# Reshaping a nanobody against a DUF551 domain-containing protein

How can one binder accommodate hydrophobic side chains, exposed backbone and acidic groups, all within a single site? That was the problem posed by a DUF551 domain-containing protein from Enterobacterales. Covering nonpolar surface is generally favorable, but polar groups stripped of water need new partners.

Target sequence: MNDNNYHGMQWVSVDKRLPKPIYPEKYLTLLLCLNSRTFVCGGYEEDKFWLDGNELDNVTHWQYVPLTPERGGIVEK

Starting nanobody: EVQLVESGGGLVQPGGSLRLSCAASGRTDSIVSMAWYRQAPGKGRELVAGIFNSGRTIYADSVKGRFTISRDNAKNTLYLQMNSLRPEDTAVYYCAAYLLVPRGDDGDRPEHKSYWGQGTLVTVSS

Here is the predicted structure of the unmutated complex.
């Protein structure tokens, strides 16, 4: 899966690369693909994926979540 | 801390249309994304469509071009416009909201939470 040619909408395999929090935040909100089949919105912190207080152990791919400008989202011209 | 109430389900003939609504109340300013899922009898729950705070949308391949997810500008209501309905669209449809909320202790991280409605049945049948 090629993840370097897409403007924030590209799936990244957890086997290829893990997300990197952006300072000063220690966590990320991500779109997560479970078992290569379904999607949830969850978190990444401490090198683990989380939702509802539980570690998710079946995440296969992830994407950064598109955010509004006031929440740090990318603004296009 | 978010309540979701779906409505708009019902019986419709193949080729017909329905519009589902999901009224959100509570801590709606903490919502980072909302989505529609569906569950057909004997099957797992699957994503139908999602919408992020940026306004960007995603769709399952099986519904692209037929369904449209949207969110009311007055806030707090998620919609799913379903056109060209097929018998295989028959399912209970669930509204979900994903939130980033404060943890209830002295921890230094917020918690990702999901909230779900009770579902609304859509039956597509002759």
């Amino acid at each position: 899966m090629n993840d370097n040619n897409y403007h924030g909408m590209q799936w990244v395999s957890v086997d290829k690369r893990l997300p990197k929090p952006i300072y000063p935040e220690k966590y990320l909100t991500l779109l997560l693909c479970l078992n290569s089949r379904t999607f949830v919105c969850g978190g990444y912190e401490e090198d683990k994926f989380w939702l509802d207080g539980n570690e998710l152990d079946n995440v296969t791919h992830w994407q950064y979540v598109p955010l509004t400008p006031e929440r740090g989202g990318i603004v296009e011209k | 801390e978010v309540q979701l109430v779906e409505s708009g389900g019902g019986l419709v003939q193949p080729g017909g249309s329905l519009r589902l609504s999901c009224a959100a109340s509570g801590r709606t300013d903490s919502i980072v994304s909302m989505a529609w899922y569906r569950q057909a009898p004997g099957k797992g729950r699957e994503l139908v469509a999602g919408i992020f705070n940026s306004g960007r949308t995603i769709y399952a391949d099986s519904v692209k071009g037929r369904f449209t997810i949207s969110r009311d500008n007055a806030k707090n209501t998620l919609y799913l416009q379903m056109n060209s309905l097929r018998p295989e669209d028959t399912a209970v449809y669930y509204c979900a909201a994903y939130l980033l909320v404060p943890r209830g202790d002295d921890g230094d991280r917020p918690e990702h939470k999901s909230y779900w409605g009770q579902g609304t049945l859509v039956t597509v049948s002759s």

Every structure and outcome described here came from computation, with no experimental measurement behind it. Residues are numbered sequentially along each chain, not by an antibody scheme. Each step made replacements in the working design, the best binder up to that point. Residues belong to the binder unless attributed to the target.

## Step 1: Phenylalanine 52 to methionine, arginine 109 to isoleucine, histidine 112 to threonine

Phe52 rested against target Val65 and Pro66, Arg109 paired with target Glu45, and His112 hydrogen-bonded to target Thr29 and Asp52. Predicted binding after these replacements was weaker. The variant could not be placed reliably, leaving the cause unresolved, and the starting design stayed.

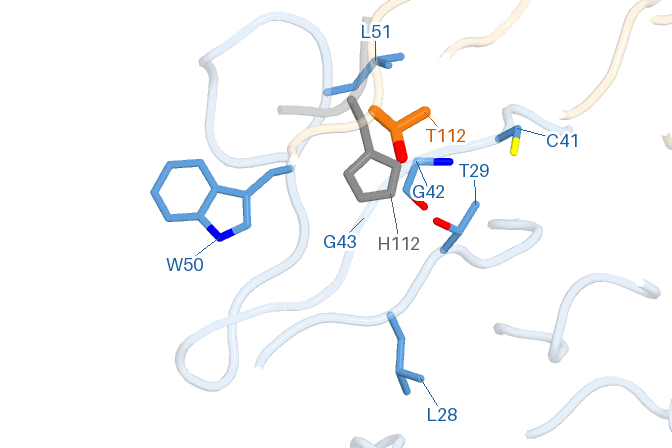
Histidine 112 to threonine is overlaid on the earlier pose near target Thr29 and Gly42, with the old side chain gray, the new orange and target residues blue. In every panel, a dashed line is a polar contact in that particular model; the discussion ignores those that don't recur across predictions.

## Step 2: Leucine 100 to valine, proline 102 to glycine, serine 114 to arginine

Leu100 touched target Tyr27, Ser114 hydrogen-bonded to target Asp52, and Pro102 had no regular partner. The modelled interaction suffered, and no dependable arrangement emerged. Arginine may have been too bulky for serine's place, or glycine may have loosened the loop.

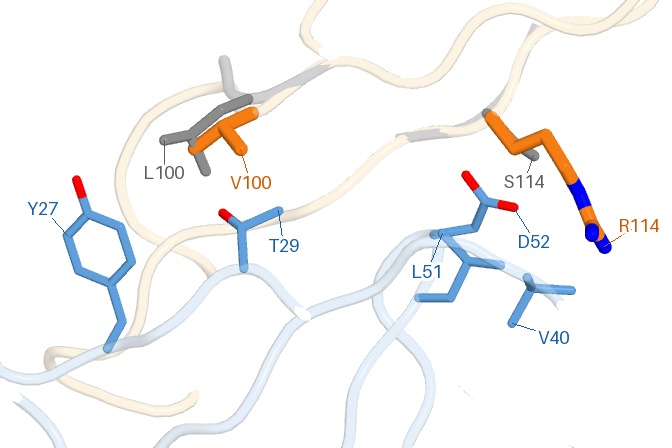
Serine 114 to arginine and leucine 100 to valine are overlaid on the earlier pose near target Asp52 and Tyr27.

## Step 3: Histidine 112 to glutamate, serine 114 to arginine

Both original residues hydrogen-bonded to target Asp52. Modelling suggested that the binder lost affinity. Its placement was uncertain, so disruption around that aspartate was only a possible explanation.

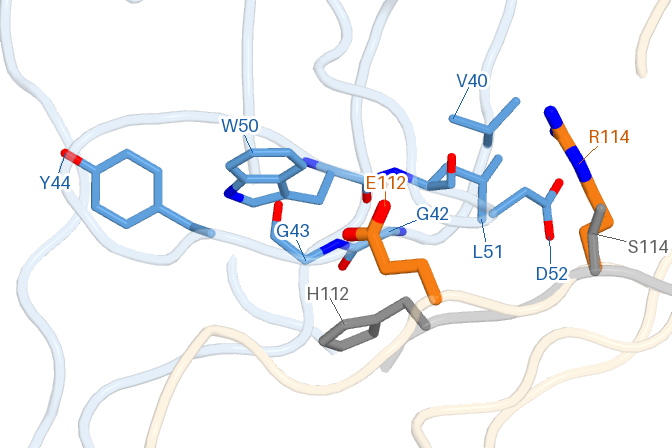
Histidine 112 to glutamate and serine 114 to arginine are overlaid on the earlier pose near target Asp52.

## Step 4: Arginine 56 to tyrosine, histidine 112 to glutamate

Arg56 lay against target Pro66, while His112 covered target Thr29, Gly42 and Gly43. Computed binding was weaker, with no trustworthy geometry. Suspicion fell on Glu112, shared with the previous variant.

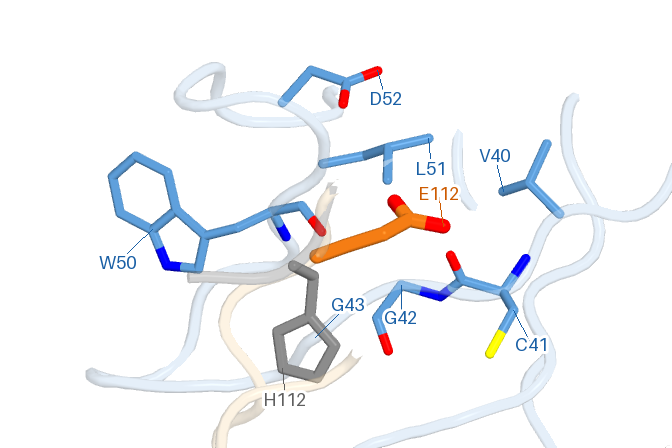
Histidine 112 to glutamate is overlaid on the earlier pose near target Gly42 and Gly43.

## Step 5: Phenylalanine 52 to tryptophan, tyrosine 98 to leucine

Phe52 in CDR2 met target Val65 and Pro66; Tyr98 in CDR3 covered target Val40, Cys41 and Leu51. The predicted interaction suffered, and the complex was poorly defined. Both new residues were hydrophobic, suggesting that shape also mattered.

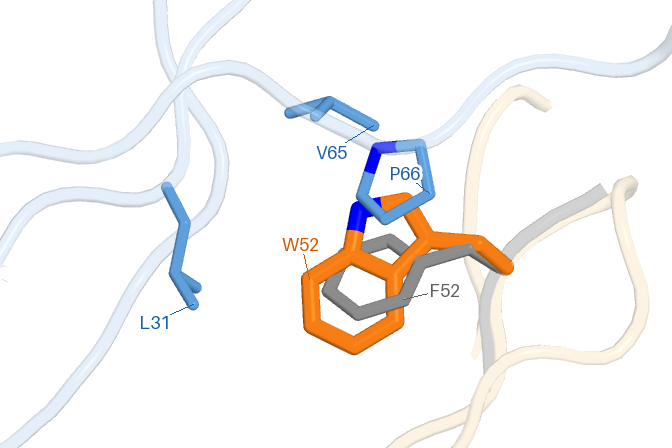
Phenylalanine 52 to tryptophan is overlaid on the earlier pose near target Val65 and Pro66.

## Step 6: Serine 33 to isoleucine, tyrosine 98 to proline, aspartate 108 to glutamate

Ser33 grazed target Cys41, part of the patch under Tyr98, while Asp108 had no lasting contact. The binder was predicted to lose affinity and found no clear orientation. Proline may have uncovered that patch or distorted the backbone.

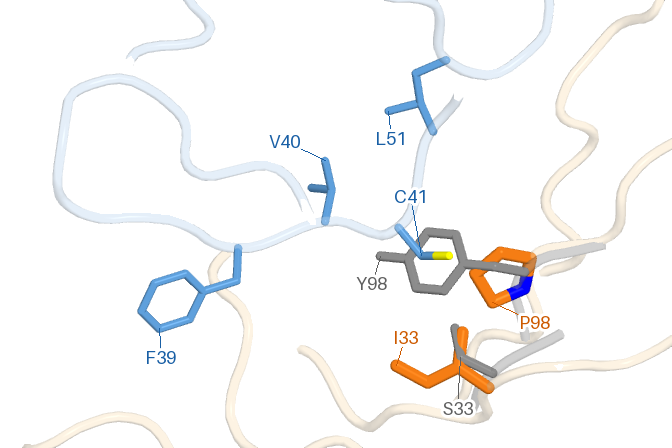
Tyrosine 98 to proline and serine 33 to isoleucine appear near target Val40 and Cys41.

## Step 7: Histidine 112 to glutamate

His112 hydrogen-bonded to target Thr29 and, backbone to backbone, to target Asp52. Predicted binding after this lone replacement was weaker, without a reliable structure. In this sequence, a carboxylate perhaps lacked enough partners to repay its burial. The starting nanobody remained the working design.

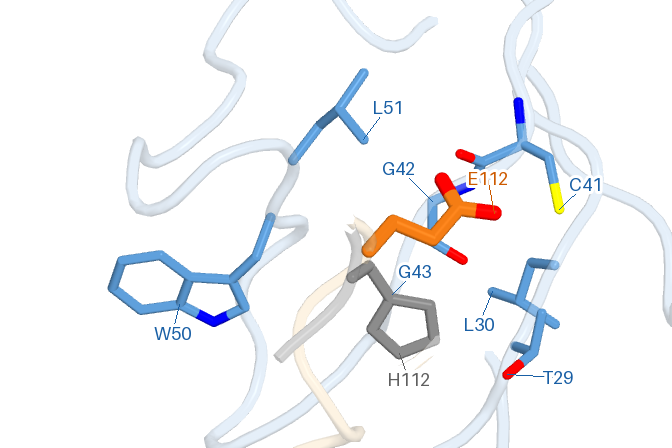
Histidine 112 to glutamate is overlaid on the earlier pose near target Thr29 and Gly43.

## Step 8: Arginine 56 to tyrosine, proline 110 to arginine

Arg56 contacted target Pro66, and Pro110 leaned on target Tyr27. The modelled interaction benefited, and both replacements were kept.

Tyr56 only brushed target Met9 and Gln63, while Arg110 preserved the contact with target Tyr27. His112 gained a hydrogen bond to the backbone of target Gly43, though Glu111 lost its bond to target Gly53. Removing proline may have let CDR3 settle better, but neither replacement was tested alone.

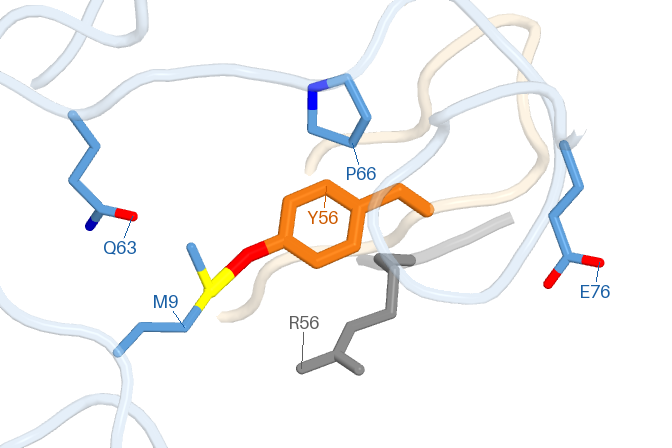
Arginine 56 to tyrosine appears near target Met9, Gln63 and Pro66.

## Step 9: Arginine 103 to phenylalanine, arginine 110 to proline, glutamate 111 to aspartate

Arg103 formed a salt bridge with target Glu45, Arg110 touched target Tyr27, and Glu111 skimmed target Gly53. Modelling suggested a large loss of affinity and gave no credible placement. Removing positive charges near an acidic surface while stiffening the loop was plausibly costly.

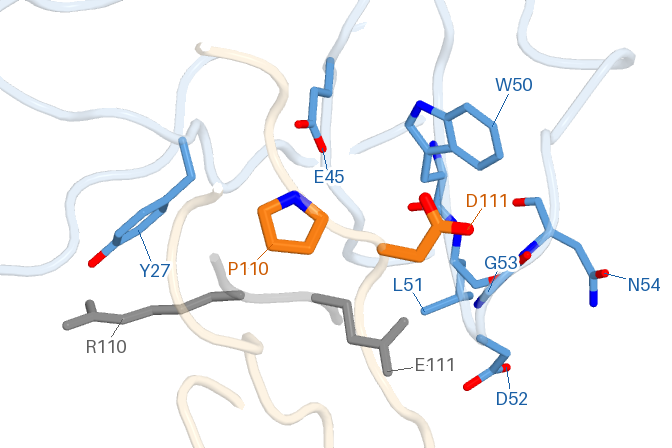
Arginine 110 to proline and glutamate 111 to aspartate are overlaid on the earlier pose near target Tyr27 and Gly53.

## Step 10: Phenylalanine 52 to isoleucine, arginine 110 to histidine

Phe52 touched target Val65, and Arg110 touched target Tyr27. Predicted binding was about the same, so neither replacement was kept. Both contacts survived, and His110 added a backbone hydrogen bond to target Tyr27, suggesting some latitude at these positions.

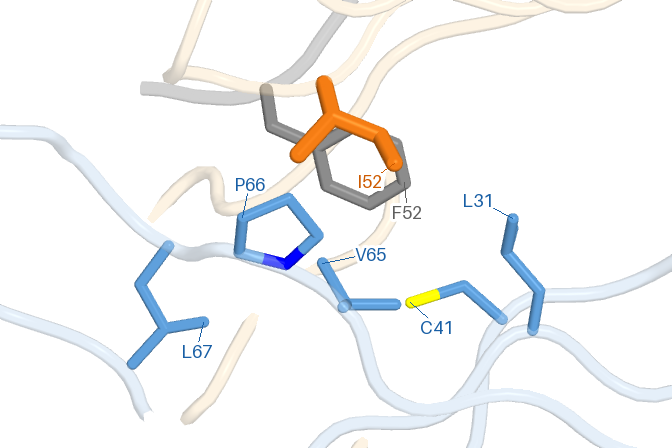
Phenylalanine 52 to isoleucine appears near target Leu31 and Val65.

## Step 11: Serine 33 to phenylalanine

Ser33, in CDR1, scarcely reached target Cys41. The computed interaction benefited, and Phe33 joined the working design. Its ring settled against that cysteine, probably burying surface that serine was too small to cover. This apparently outweighed a lost backbone hydrogen bond between Leu47 and target Thr38.

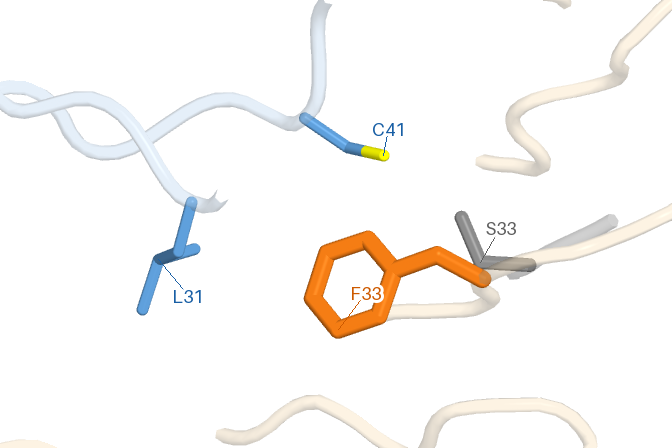
Serine 33 to phenylalanine appears beside target Leu31 and Cys41.

## Step 12: Asparagine 53 to threonine, serine 54 to asparagine, arginine 109 to valine

Asn53 grazed target Leu67 and Thr68, Ser54 hydrogen-bonded to the backbone of target Pro66, and Arg109 bridged target Glu45 and Glu46. The binder roughly retained its predicted affinity, and the working design stood. Asn54 preserved the hydrogen bond, whereas Val109 lost the salt bridges, which were either dispensable or compensated for.

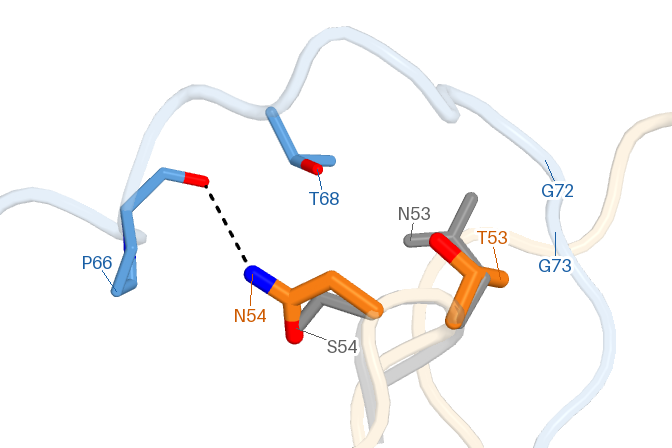
Serine 54 to asparagine and asparagine 53 to threonine appear near target Pro66 and Thr68, with the old binder overlaid on the new pose.

## Step 13: Serine 54 to arginine, tyrosine 56 to lysine, serine 114 to tyrosine

Ser54 and Ser114 hydrogen-bonded to target Pro66 and Asp52, respectively, and Tyr56 lay against target Met9 and Pro66. Predicted binding was far weaker, with no settled geometry. Large side chains may have crowded sites where serine fitted.

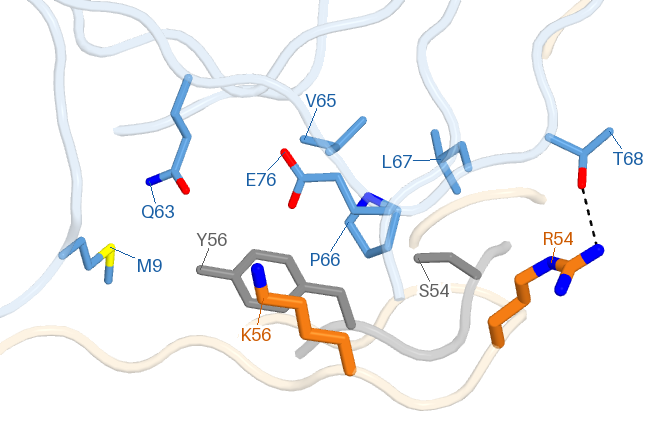
Tyrosine 56 to lysine and serine 54 to arginine appear near target Met9 and Pro66.

## Step 14: Serine 30 to asparagine, glutamate 111 to threonine

Ser30 had no consistent partner, and Glu111 hardly reached target Gly53. The modelled interaction was essentially unaffected, and the pair was set aside.

The binder nevertheless shifted. Asn30 stayed free, but Thr111 hydrogen-bonded to the backbone of target Gly53, Arg103 reached target Trp50, and His112 bonded to target Tyr27. Why these additions brought no gain was unclear.

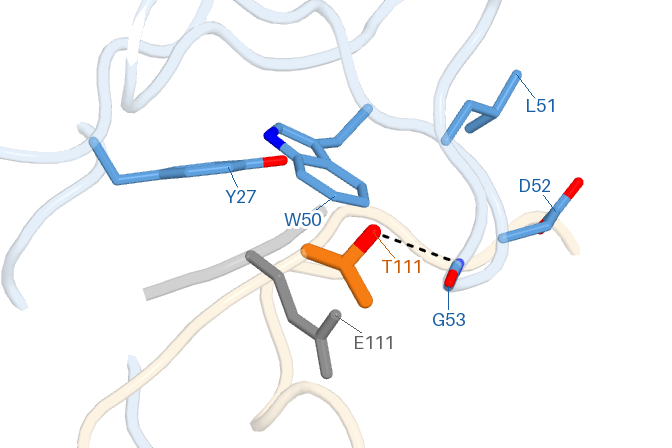
Glutamate 111 to threonine appears near target Asp52 and Gly53.

## Step 15: Serine 30 to asparagine, glutamate 111 to threonine, histidine 112 to glutamate

Ser30 and Glu111 offered little contact, whereas His112 hydrogen-bonded to target Thr29, Gly43 and Asp52. Modelling suggested that the binder gained affinity, and all three replacements were carried forward.

Glu112 kept histidine's hydrogen-bond partners and added target Tyr27. Thr111 bonded to the target backbone at Asp52 and Gly53, Asn30 brushed target Arg71, and Arg103 gained target Glu46, Trp50 and Gly53.

Only Glu112 distinguished this variant from step 14, yet it had been unfavorable in step 7. Its value therefore depended on context: Thr111 or the earlier replacements may have positioned the carboxylate to accept hydrogen bonds from the target's hydroxyl groups.

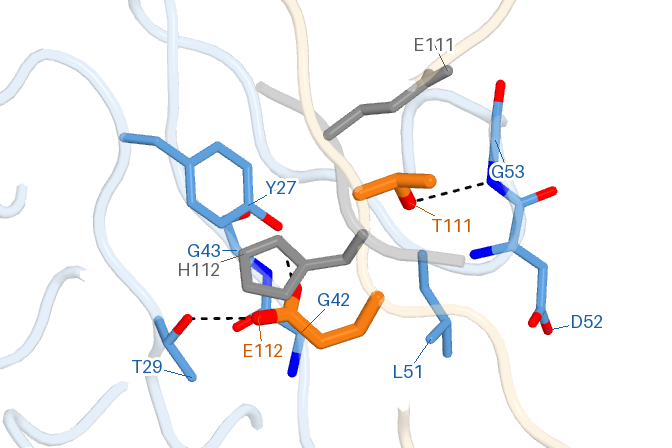
Histidine 112 to glutamate and glutamate 111 to threonine appear near target Tyr27, Thr29 and Gly53.

## Step 16: Isoleucine 58 to leucine, leucine 100 to valine, arginine 103 to histidine

Ile58 touched target Leu31, Leu100 touched target Tyr27, and Arg103 engaged target Glu45, Glu46, Trp50 and Gly53. Computed binding was far weaker. Leu58 still met target Leu31, but Val100 lost target Tyr27 and His103 held no partner. Shorter and mostly neutral, histidine probably could not replace arginine's salt bridges, though valine may have shared the blame.

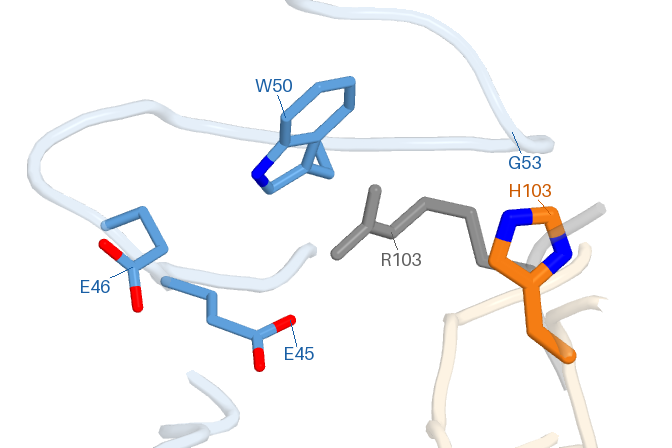
Arginine 103 to histidine appears near target Glu45, Glu46 and Trp50.

## Step 17: Arginine 110 to proline, threonine 111 to histidine

Arg110 touched target Tyr27 and bonded through its backbone to target Glu45; Thr111 bonded to target Asp52 and Gly53. The predicted interaction suffered. These hydrogen bonds vanished, and Arg103 lost contacts while Arg109 gained some. Proline's lack of an amide hydrogen and the loss of threonine's hydroxyl were both plausible causes.

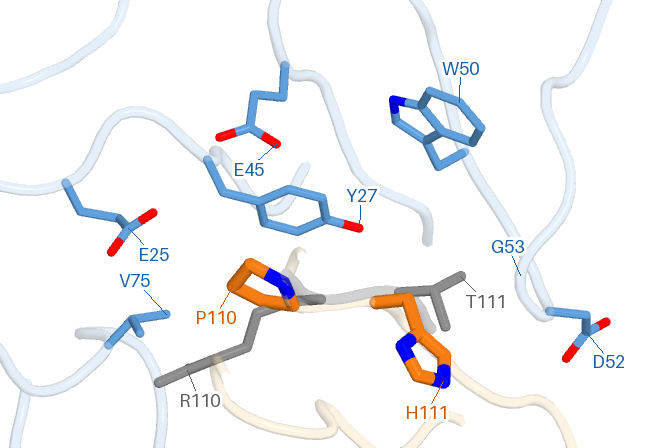
Threonine 111 to histidine and arginine 110 to proline appear near target Tyr27, Glu45 and Gly53.

## Step 18: Threonine 57 to phenylalanine, leucine 99 to arginine, aspartate 105 to serine

None of the original residues consistently touched the target. The binder gained predicted affinity, and this variant became the working design. Phe57 merely grazed target Asn5, Arg99 and Ser105 remained unengaged, and Ser54 nestled against target Pro66. These contacts explained little; a more positive charge may have suited the acidic site.

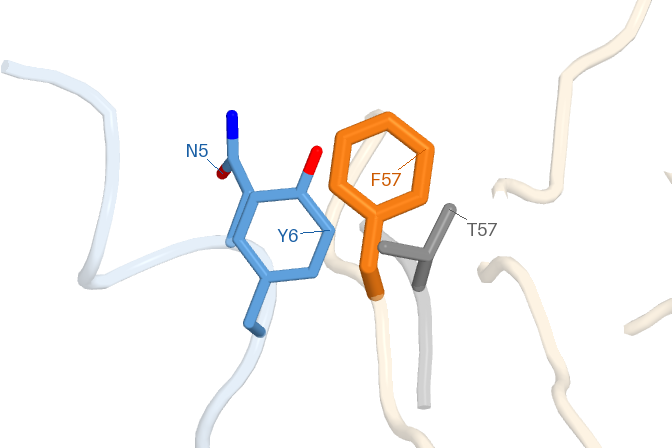
Threonine 57 to phenylalanine appears near target Asn5 and Tyr6.

## Step 19: Tyrosine 56 to arginine, arginine 103 to proline, arginine 109 to lysine

Tyr56 rested on target Pro66, Arg103 paired with target Glu45 and Glu46, and Arg109 shared the latter. Modelled binding was far weaker, and the variant was dropped. Arg56 kept its predecessor's contact, but Pro103 disengaged and Lys109 met target Trp50 instead. Losing the salt bridges probably mattered, echoing step 16.

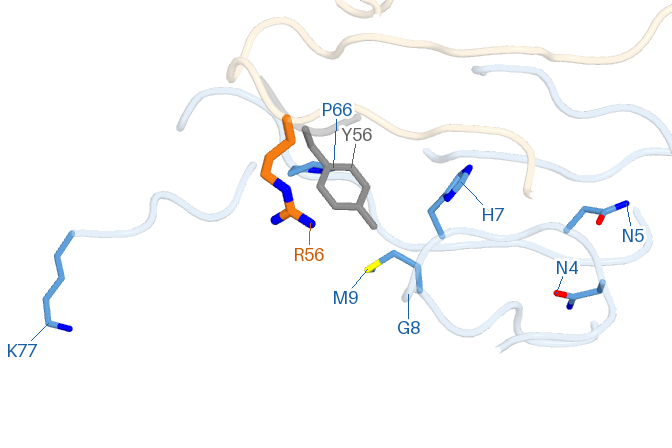
Tyrosine 56 to arginine appears near target Met9 and Pro66.

## The resulting design and what the target wants

The best design came from step 18, with predicted binding far stronger than at the start. It carried Asn30, Phe33, Tyr56, Phe57, Arg99, Ser105, Arg110, Thr111 and Glu112.

Final sequence: EVQLVESGGGLVQPGGSLRLSCAASGRTDNIVFMAWYRQAPGKGRELVAGIFNSGYFIYADSVKGRFTISRDNAKNTLYLQMNSLRPEDTAVYYCAAYRLVPRGSDGDRRTEKSYWGQGTLVTVSS

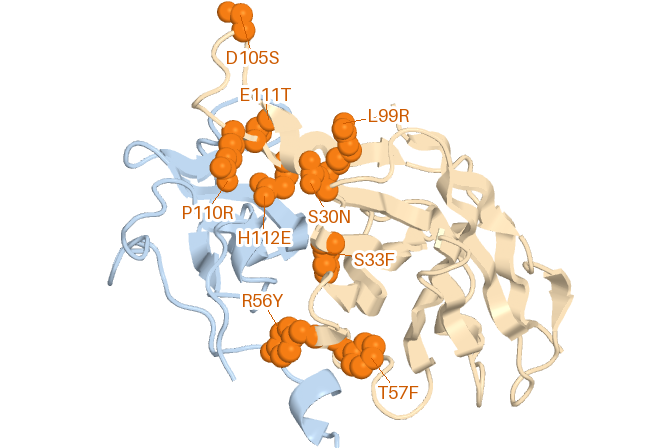
The final complex shows the target in pale blue and the binder in pale orange, with replaced side chains as orange spheres.

The predictions favored aromatic cover over target Cys41, supplied by Phe33 and Tyr98. Around it, hydrophobic residues at 47, 52 and 58 met target Phe39, Val65 and Leu31, while Tyr37 hydrogen-bonded to the target backbone and Leu100 lay against target Tyr27.

On the polar side, they favored a long, positive side chain at 103 for target Glu45 and Glu46, and compact hydrogen-bonding residues at 54, 111 and 114. Glutamate at 112 suited target Tyr27 and Thr29, but only alongside other replacements.

They disfavored variants that removed Tyr98 or Arg103, shortened Leu100, restored proline at 110 or enlarged Ser114, although each of those changes was tested only in combination.